Minibinder design against a HicA family toxin

The starting design is an 82-residue minibinder modelled against a type II toxin-antitoxin system HicA family toxin from Acetobacteraceae. Every structure and binding outcome described here is computed, not measured.

Target sequence: MKRRFRKGAREVILYAEALGYTCSITGHNTLRFCHPSVPKPVFGSAQTGDPRGLKNLRAELRRALAS

Starting design: DDDDIYSIQTVRTSSGNVFAIGRLEKDPNTIIAADTDGNTSETKLKGNIITVFDPKSKKWVRIEISDKDGELTDVKVIEEIQ

The two are predicted to dock like this:
Amino acid sequence: MKRRFRKGAREVILYAEALGYTCSITGHNTLRFCHPSVPKPVFGSAQTGDPRGLKNLRAELRRALAS
Amino acid sequence: DDDDIYSIQTVRTSSGNVFAIGRLEKDPNTIIAADTDGNTSETKLKGNIITVFDPKSKKWVRIEISDKDGELTDVKVIEEIQ
Repeated sequence: MKRRFRKGAREVILYAEALGYTCSITGHNTLRFCHPSVPKPVFGSAQTGDPRGLKNLRAELRRALAS
Repeated sequence: DDDDIYSIQTVRTSSGNVFAIGRLEKDPNTIIAADTDGNTSETKLKGNIITVFDPKSKKWVRIEISDKDGELTDVKVIEEIQ
């Protein structure tokens, strides 16, 4: 199935996929990132174009793997 | 100017870095790539080849793309060049 993501979100999705996460859309505008080494999913917004929010989400994805 | 990522594959380079390779739906000749540090690039296919810079090895990496019905089926490193 094809997934449709905003420009800012697509970079975060690719980053998460490079780290081994699987990304899915849950609800209308929420991204759900699952990784076998991370006990709880990480969530982000599919609609954000805010670079600060995207930087924070990238940091969260990395932190979850380090714990 | 939002264009959807429509297909994603991953590939590991000699440095142990991993690149996620995504193809745009509206411009399938354009590839977006990101690595494990979040370094993101946008590049155009030349035939079925893209070239990305791996900052962990300091090498340019040539990646061959395979597809079927427009979806990426495989990506593999064919060359790494200083």

The binder lays its strands and loops across a target helix. Binder Ile5, Ile8, Ala20, Ile32 and Ala34 surround target Leu14, while binder Val18, Ala20 and Thr36 meet target Ala18. Around this nonpolar patch, binder loop residues Asp2, Glu25 and Asp37 form salt bridges with target Arg6, Arg4 and Arg62, respectively. Each new design is built from and compared with the best so far, called the reference. All changes are in the binder.

Design 1 makes D4E, A20L and D37W. Predicted affinity decreases sharply from the start. Binder Ala20, on strand 2, sits against target Leu14, Glu17 and Ala18, where leucine may not fit, and tryptophan cannot replace the salt bridge to target Arg62. The variant has no reliable placement, so both explanations are inferences.

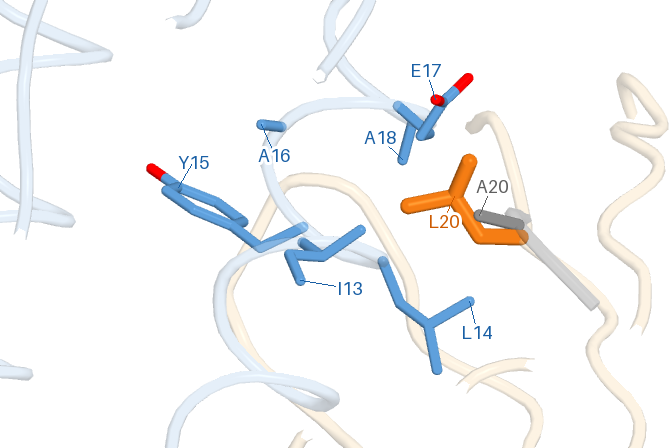
A20L laid onto the earlier pose, with the old side chain gray, the new one orange, and target residues including Leu14, Glu17 and Ala18 blue. The close-ups each come from a single predicted structure, whose polar contacts are dashed; the discussion ignores those that don't recur across predictions.

After I8A, E25M and D37H, design 2 is expected to show a loss in affinity. In the binder's loops, Ala8 only grazes target Leu14 and Glu17, which isoleucine rested against. Met25 meets target Lys2 in place of the salt bridge to Arg4, and His37 gives up the bridge to target Arg62. Lost packing and lost charge pairing could both contribute.

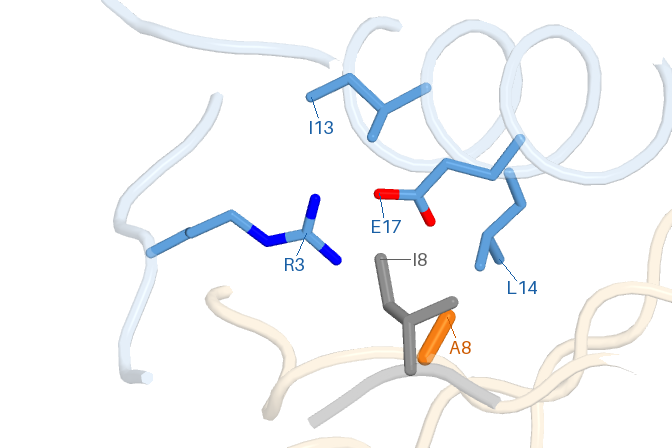
I8A beside target Ile13, Leu14 and Glu17.

Taken together, I21L and T40V in design 3 are predicted to favor binding, and this becomes the reference. Binder residue 21 still just brushes target Leu14, and Val40 on strand 4 lies against target Glu11 as threonine did, with a methyl replacing the hydroxyl. Binder Asp2 loses its salt bridge to target Arg6. These contacts do not explain the gain.

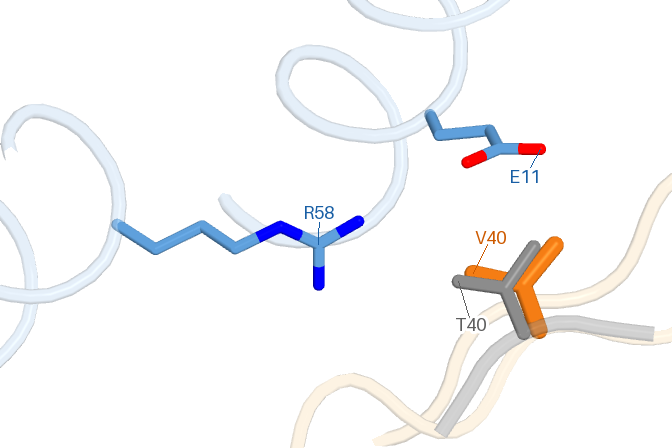
T40V with target Glu11 and Arg58.

Predicted affinity for design 4, with D1E, L21V and I32W, goes down steeply. No dependable complex emerges. In the reference, binder residues 1 and 21 hardly reach the target, whereas Ile32 on strand 3 presses against target Leu14. Crowding by the large indole is a plausible cause, though it is not tested alone.

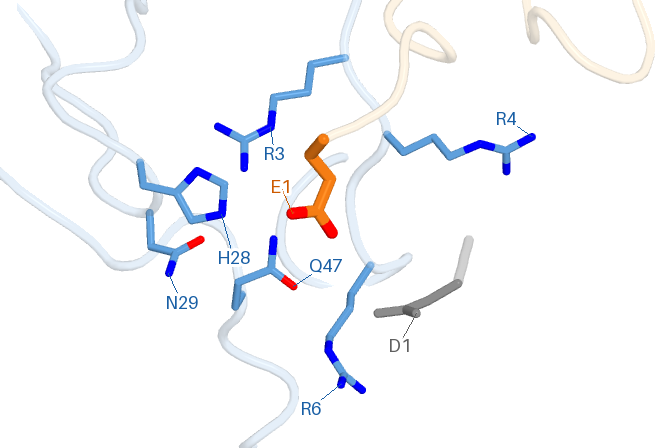
D1E laid onto the earlier pose, near target Arg3, Arg4 and Arg6.

Following A34N and D35Y in design 5, computed affinity decreases greatly, and the binding mode is uncertain. Both positions lie on strand 3. Binder Ala34 contacts target Leu14, which offers a polar amide no side-chain hydrogen bond. Binder Asp35 only skims target Tyr15 and Ala18, and a bulky tyrosine there may also interfere.

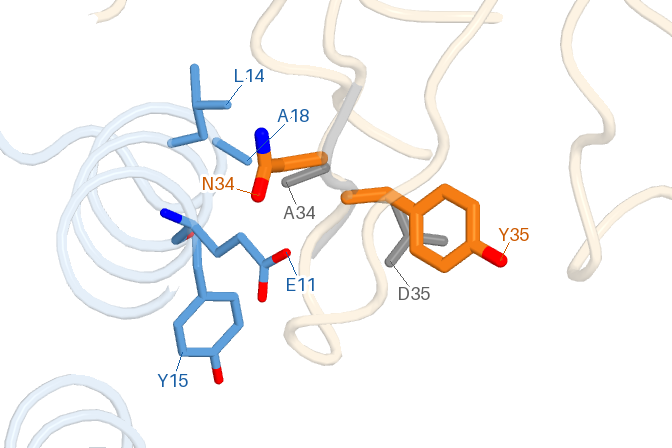
A34N and D35Y laid onto the earlier pose, with target Leu14, Tyr15 and Ala18.

After D3E, L21I and A34L, design 6 shows a large predicted loss in affinity and cannot be placed with confidence. L21I merely restores the starting residue. The likelier causes are binder Leu34 crowding target Leu14, or Glu3 disturbing the backbone hydrogen bond between binder residue 3 and target Arg10.

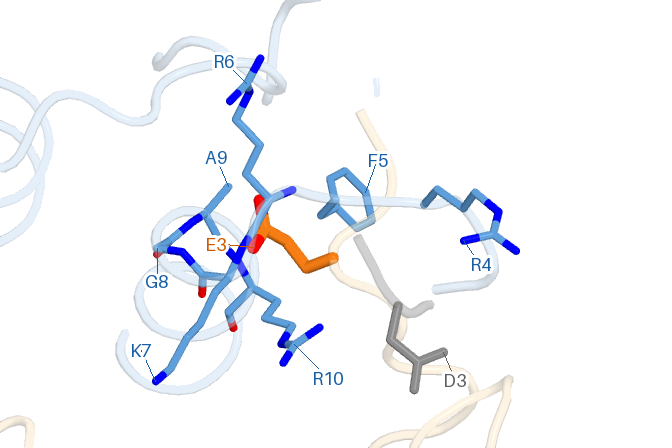
D3E laid onto the earlier pose, near target Phe5, Arg6 and Arg10.

As a set, L21M, A34E and G38E in design 7 appear to strongly disfavor modelled binding. No settled pose is found. Binder Glu34 would put a charge against the hydrophobic target Leu14, and Glu38 adds a side chain on strand 4 where glycine lightly touched target Tyr15 and Arg58. Either could disrupt the fit.

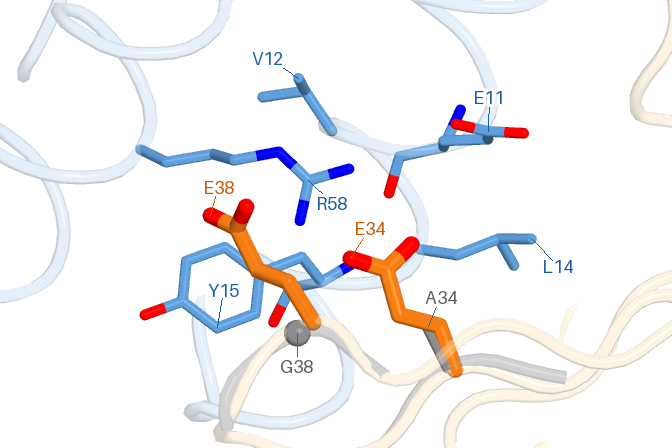
A34E and G38E laid onto the earlier pose, with target Glu11, Leu14, Tyr15 and Arg58.

Design 8 carries I5W, K26W and T36D, and predicted affinity falls far below the reference. Its own contacts are unreliable. Replacing binder Lys26 removes a positive charge near target Arg4, but any relief seems outweighed. Tryptophan may be too large where binder Ile5 met target Arg10 and Leu14, and aspartate may poorly suit target Ala18 and Leu19, the nonpolar neighbors of binder Thr36.

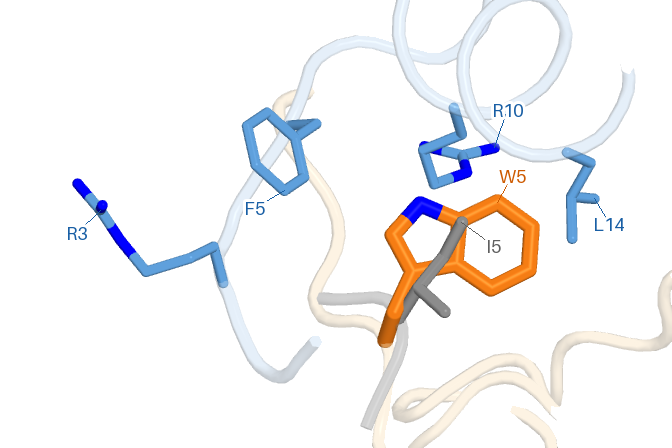
I5W among target Arg3, Phe5, Arg10 and Leu14.

Following D4E, G22A and D67E, predicted affinity increases, and design 9 becomes the reference. Binder Ala22 on strand 2 now rests on target Leu14, which glycine scarcely reached, so its methyl may fill a small gap. Binder residue 4 shifts from target Arg3 and Arg4 to Lys2 and Arg3, losing a hydrogen bond to the Arg4 backbone. Binder Ile5 trades target Leu14 for Phe5, and binder Glu25 regains its salt bridge to target Arg4. Binder residue 67 has no lasting contact. No single change can take the credit.

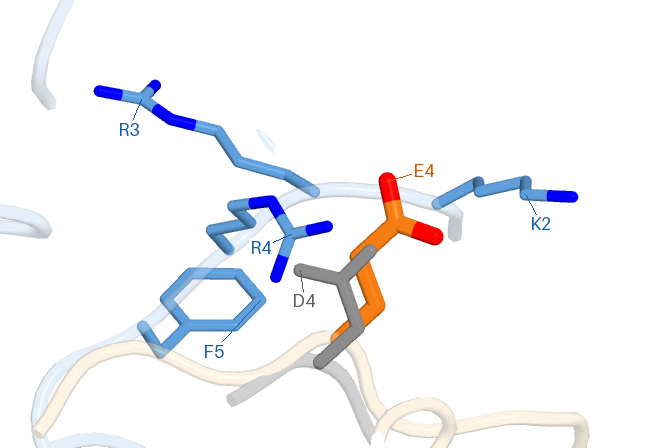
D4E beside target Lys2, Arg3, Arg4 and Phe5.

After A20G and A34I, design 10 is expected to lose a great deal of affinity. No convincing complex forms. Glycine removes the binder methyl that meets target Leu14, Glu17 and Ala18, and may loosen strand 2. Isoleucine adds considerable bulk against target Leu14. The two effects cannot be separated.

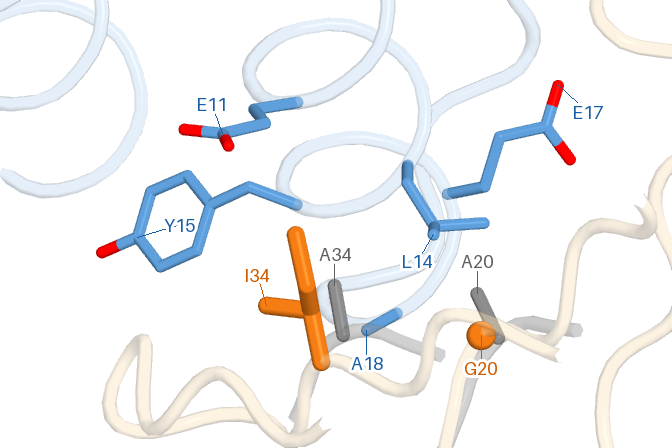
A34I and A20G with target Leu14, Tyr15, Glu17 and Ala18.

Together, E4A and A20L in design 11 are predicted to disfavor binding heavily, leaving the pose unresolved. Alanine shortens the binder side chain that lay along target Lys2 and Arg3. Leucine at binder position 20 repeats a change from design 1 with different partners, which strengthens the suspicion that there is little room against the helix.

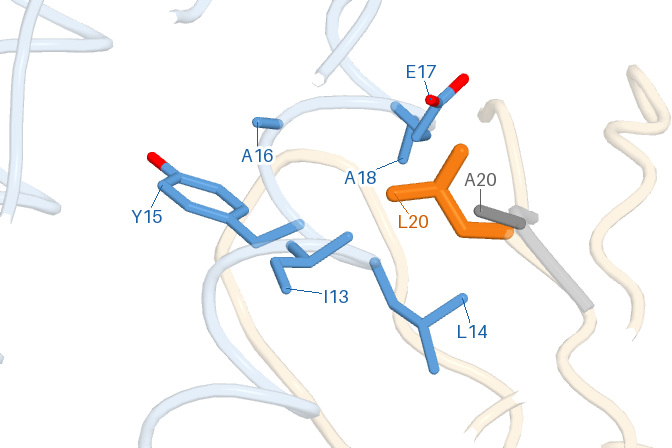
A20L laid onto the earlier pose, facing target Leu14, Glu17 and Ala18.

Predicted affinity for design 12, with V18T, I32L and A34V, goes up, and all three changes carry forward in the new reference. Binder Thr18 keeps valine's contact with target Ala18. Binder Leu32 and Val34 both stay on target Leu14 while extending to Arg10 and Tyr15, respectively. This wider packing may explain the gain. Valine might add just enough nonpolar bulk at position 34 where leucine and isoleucine add too much, although each arrives with other changes.

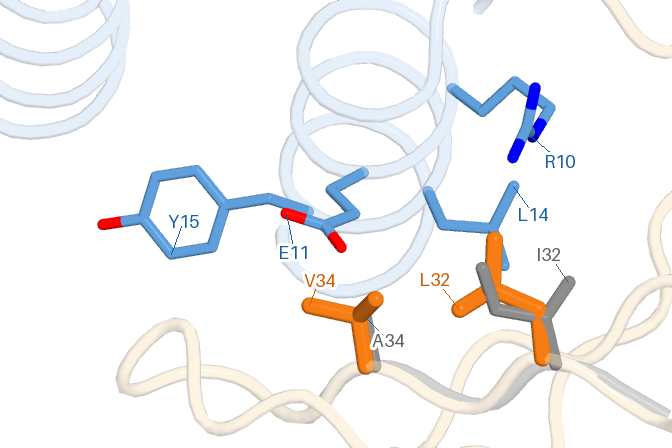
A34V and I32L with target Arg10, Glu11, Leu14 and Tyr15.

With E4L, A20K and K26L in design 13, computed affinity decreases sharply, and no trustworthy pose remains. Lysine brings length and charge to the close contact between binder Ala20 and the target helix, the likeliest problem. The leucines replace binder Glu4, which met target Lys2, and binder Lys26, whose removal from beside target Arg4 again fails to compensate.

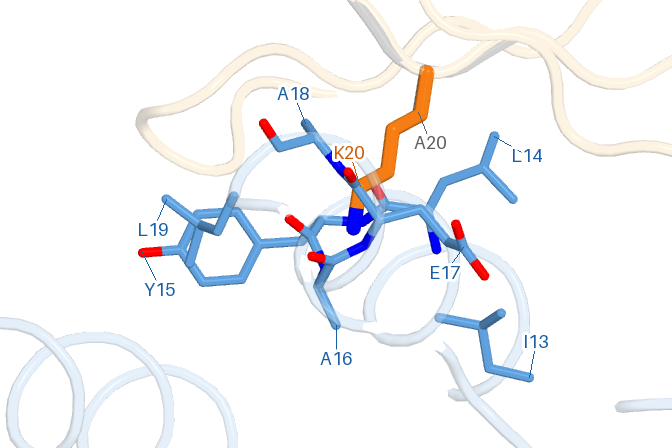
A20K laid onto the earlier pose, near target Leu14, Glu17 and Ala18.

After K46D and D69N, design 14 shows roughly the same predicted affinity as the reference, which is retained. Neither binder loop position has a persistent target contact before or after, which probably explains why altering their charges matters little.

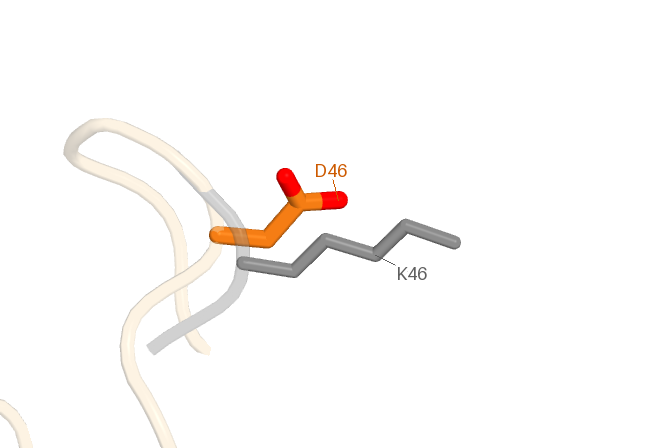
K46D, with no target residue close enough to draw.

Taken as a pair, T36I and K56R in design 15 appear about neutral for modelled binding and are not kept. Binder Ile36 preserves the contact with target Leu19 and the backbone hydrogen bond to Arg62, but no longer rests on Ala18. A backbone bond can survive a side-chain swap, which may explain the tolerance. Binder residue 56 stays out of the interface.

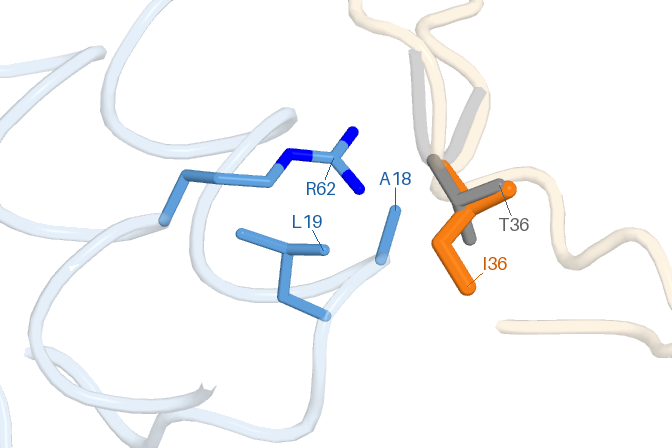
T36I beside target Ala18, Leu19 and Arg62.

Design 16 makes D1K, E4K and L32A, and predicted affinity goes down. Binder residue 1 loses its contact with target Arg6 and its backbone hydrogen bond to Arg10, while binder residue 4 leaves target Lys2 and only brushes Met1. This basic target segment may repel the lysines. Binder Ala32 hardly reaches target Arg10 and Leu14. Binder Leu24 and Glu42 pick up Arg10, the latter through a salt bridge, but Glu42 also approaches the like-charged target Glu11.

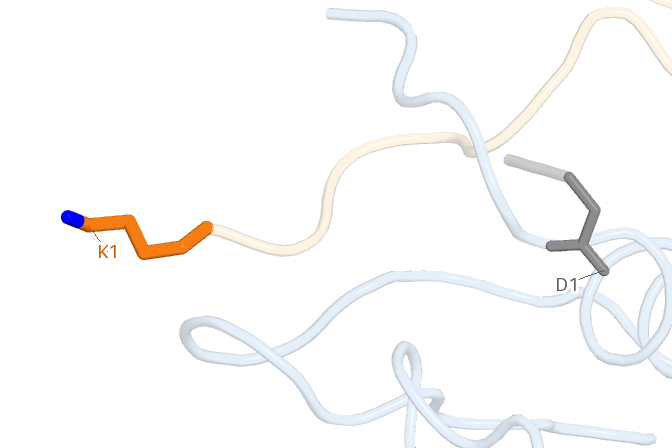
D1K, with the old binder laid onto the new pose and no target residue close enough to draw.

Following E4D and I8F in design 17, expected affinity decreases greatly. The pose shifts. Binder Phe8 meets target Arg3 and Glu17, giving up isoleucine's contact with Leu14. Binder Asp4 leaves target Lys2 for Lys7, a backbone hydrogen bond with Phe5 and a salt bridge with Arg10, while binder Asp1 and Asp3 lose their backbone hydrogen bonds. Since earlier references accommodate Asp4, the aromatic ring is the likelier cause.

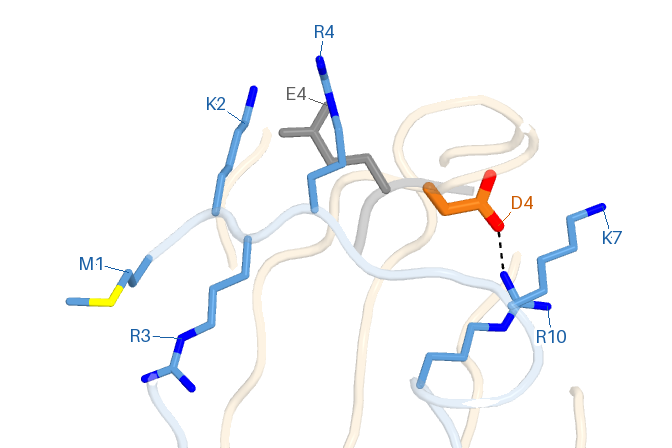
E4D with target Lys2, Arg3, Lys7 and Arg10.

After T18M, A20R and A22M, design 18 shows a large predicted loss in affinity, with no well-defined complex. All three changes put long side chains on strand 2, where short ones met target Leu14, Glu17 and Ala18. They probably hold the strand away from the helix.

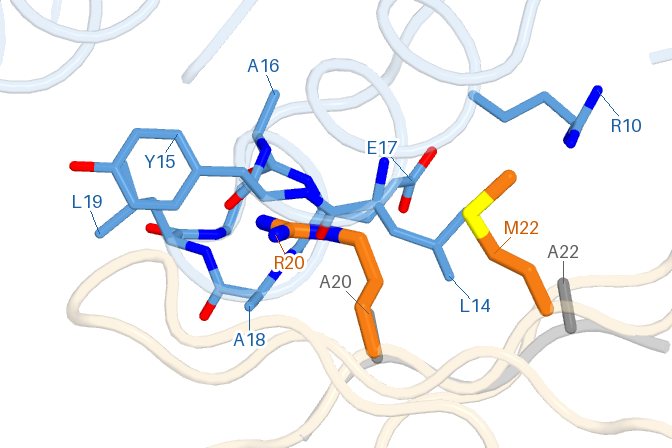
A20R and A22M laid onto the earlier pose, with target Arg10, Leu14, Glu17 and Ala18.

Design 12 is the best overall and is predicted to bind far better than the start, with a confidently modelled interface. It carries D4E, V18T, I21L, G22A, I32L, A34V, T40V and D67E.

Final design: DDDEIYSIQTVRTSSGNTFALARLEKDPNTILAVDTDGNVSETKLKGNIITVFDPKSKKWVRIEISEKDGELTDVKVIEEIQ

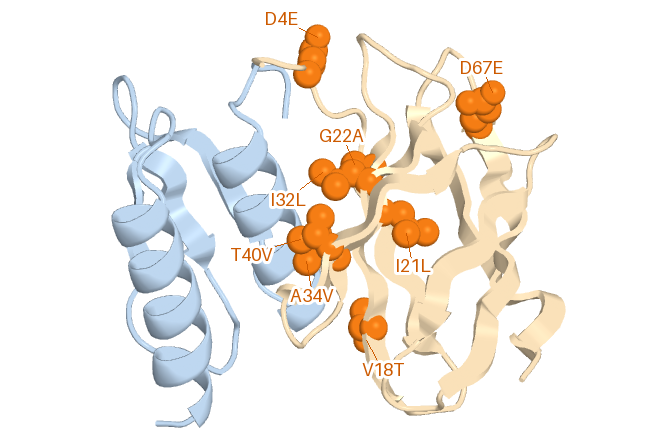
The whole final complex, with the target pale blue, the binder pale orange and the side chains that differ from the start as orange spheres.

The predictions favor a close nonpolar fit around target Leu14 and Ala18. On binder strand 2, that means small side chains: alanine at 20 and 22, and threonine or valine at 18. Every design replacing Ala20 fares far worse, though none changes it alone. Medium aliphatic residues complete the patch, with binder Leu32 and Val34 reaching from target Leu14 to Arg10 and Tyr15. Binder Ile8 covers target Leu14 and Glu17, binder Ile5 covers target Phe5, Arg10 and Ile13, and binder Val40 meets target Glu11.

At the edges, the predictions favor acidic loops facing the target's basic residues. Binder Asp1, Asp3 and Glu4 follow the target's N-terminal segment, with backbone hydrogen bonds to target Arg10 and Phe5, and binder Glu25 and Asp37 pair with target Arg4 and Arg62. Binder position 36 accepts threonine or isoleucine. Because the changes come in groups, the cautions are patterns: avoid bulky or charged residues at binder positions 20, 22 and 34, aromatics at 5, 8 and 32, trimming 8 or 32 to alanine, removing the salt bridges at 25 and 37, and adding positive charge at the binder's N-terminus.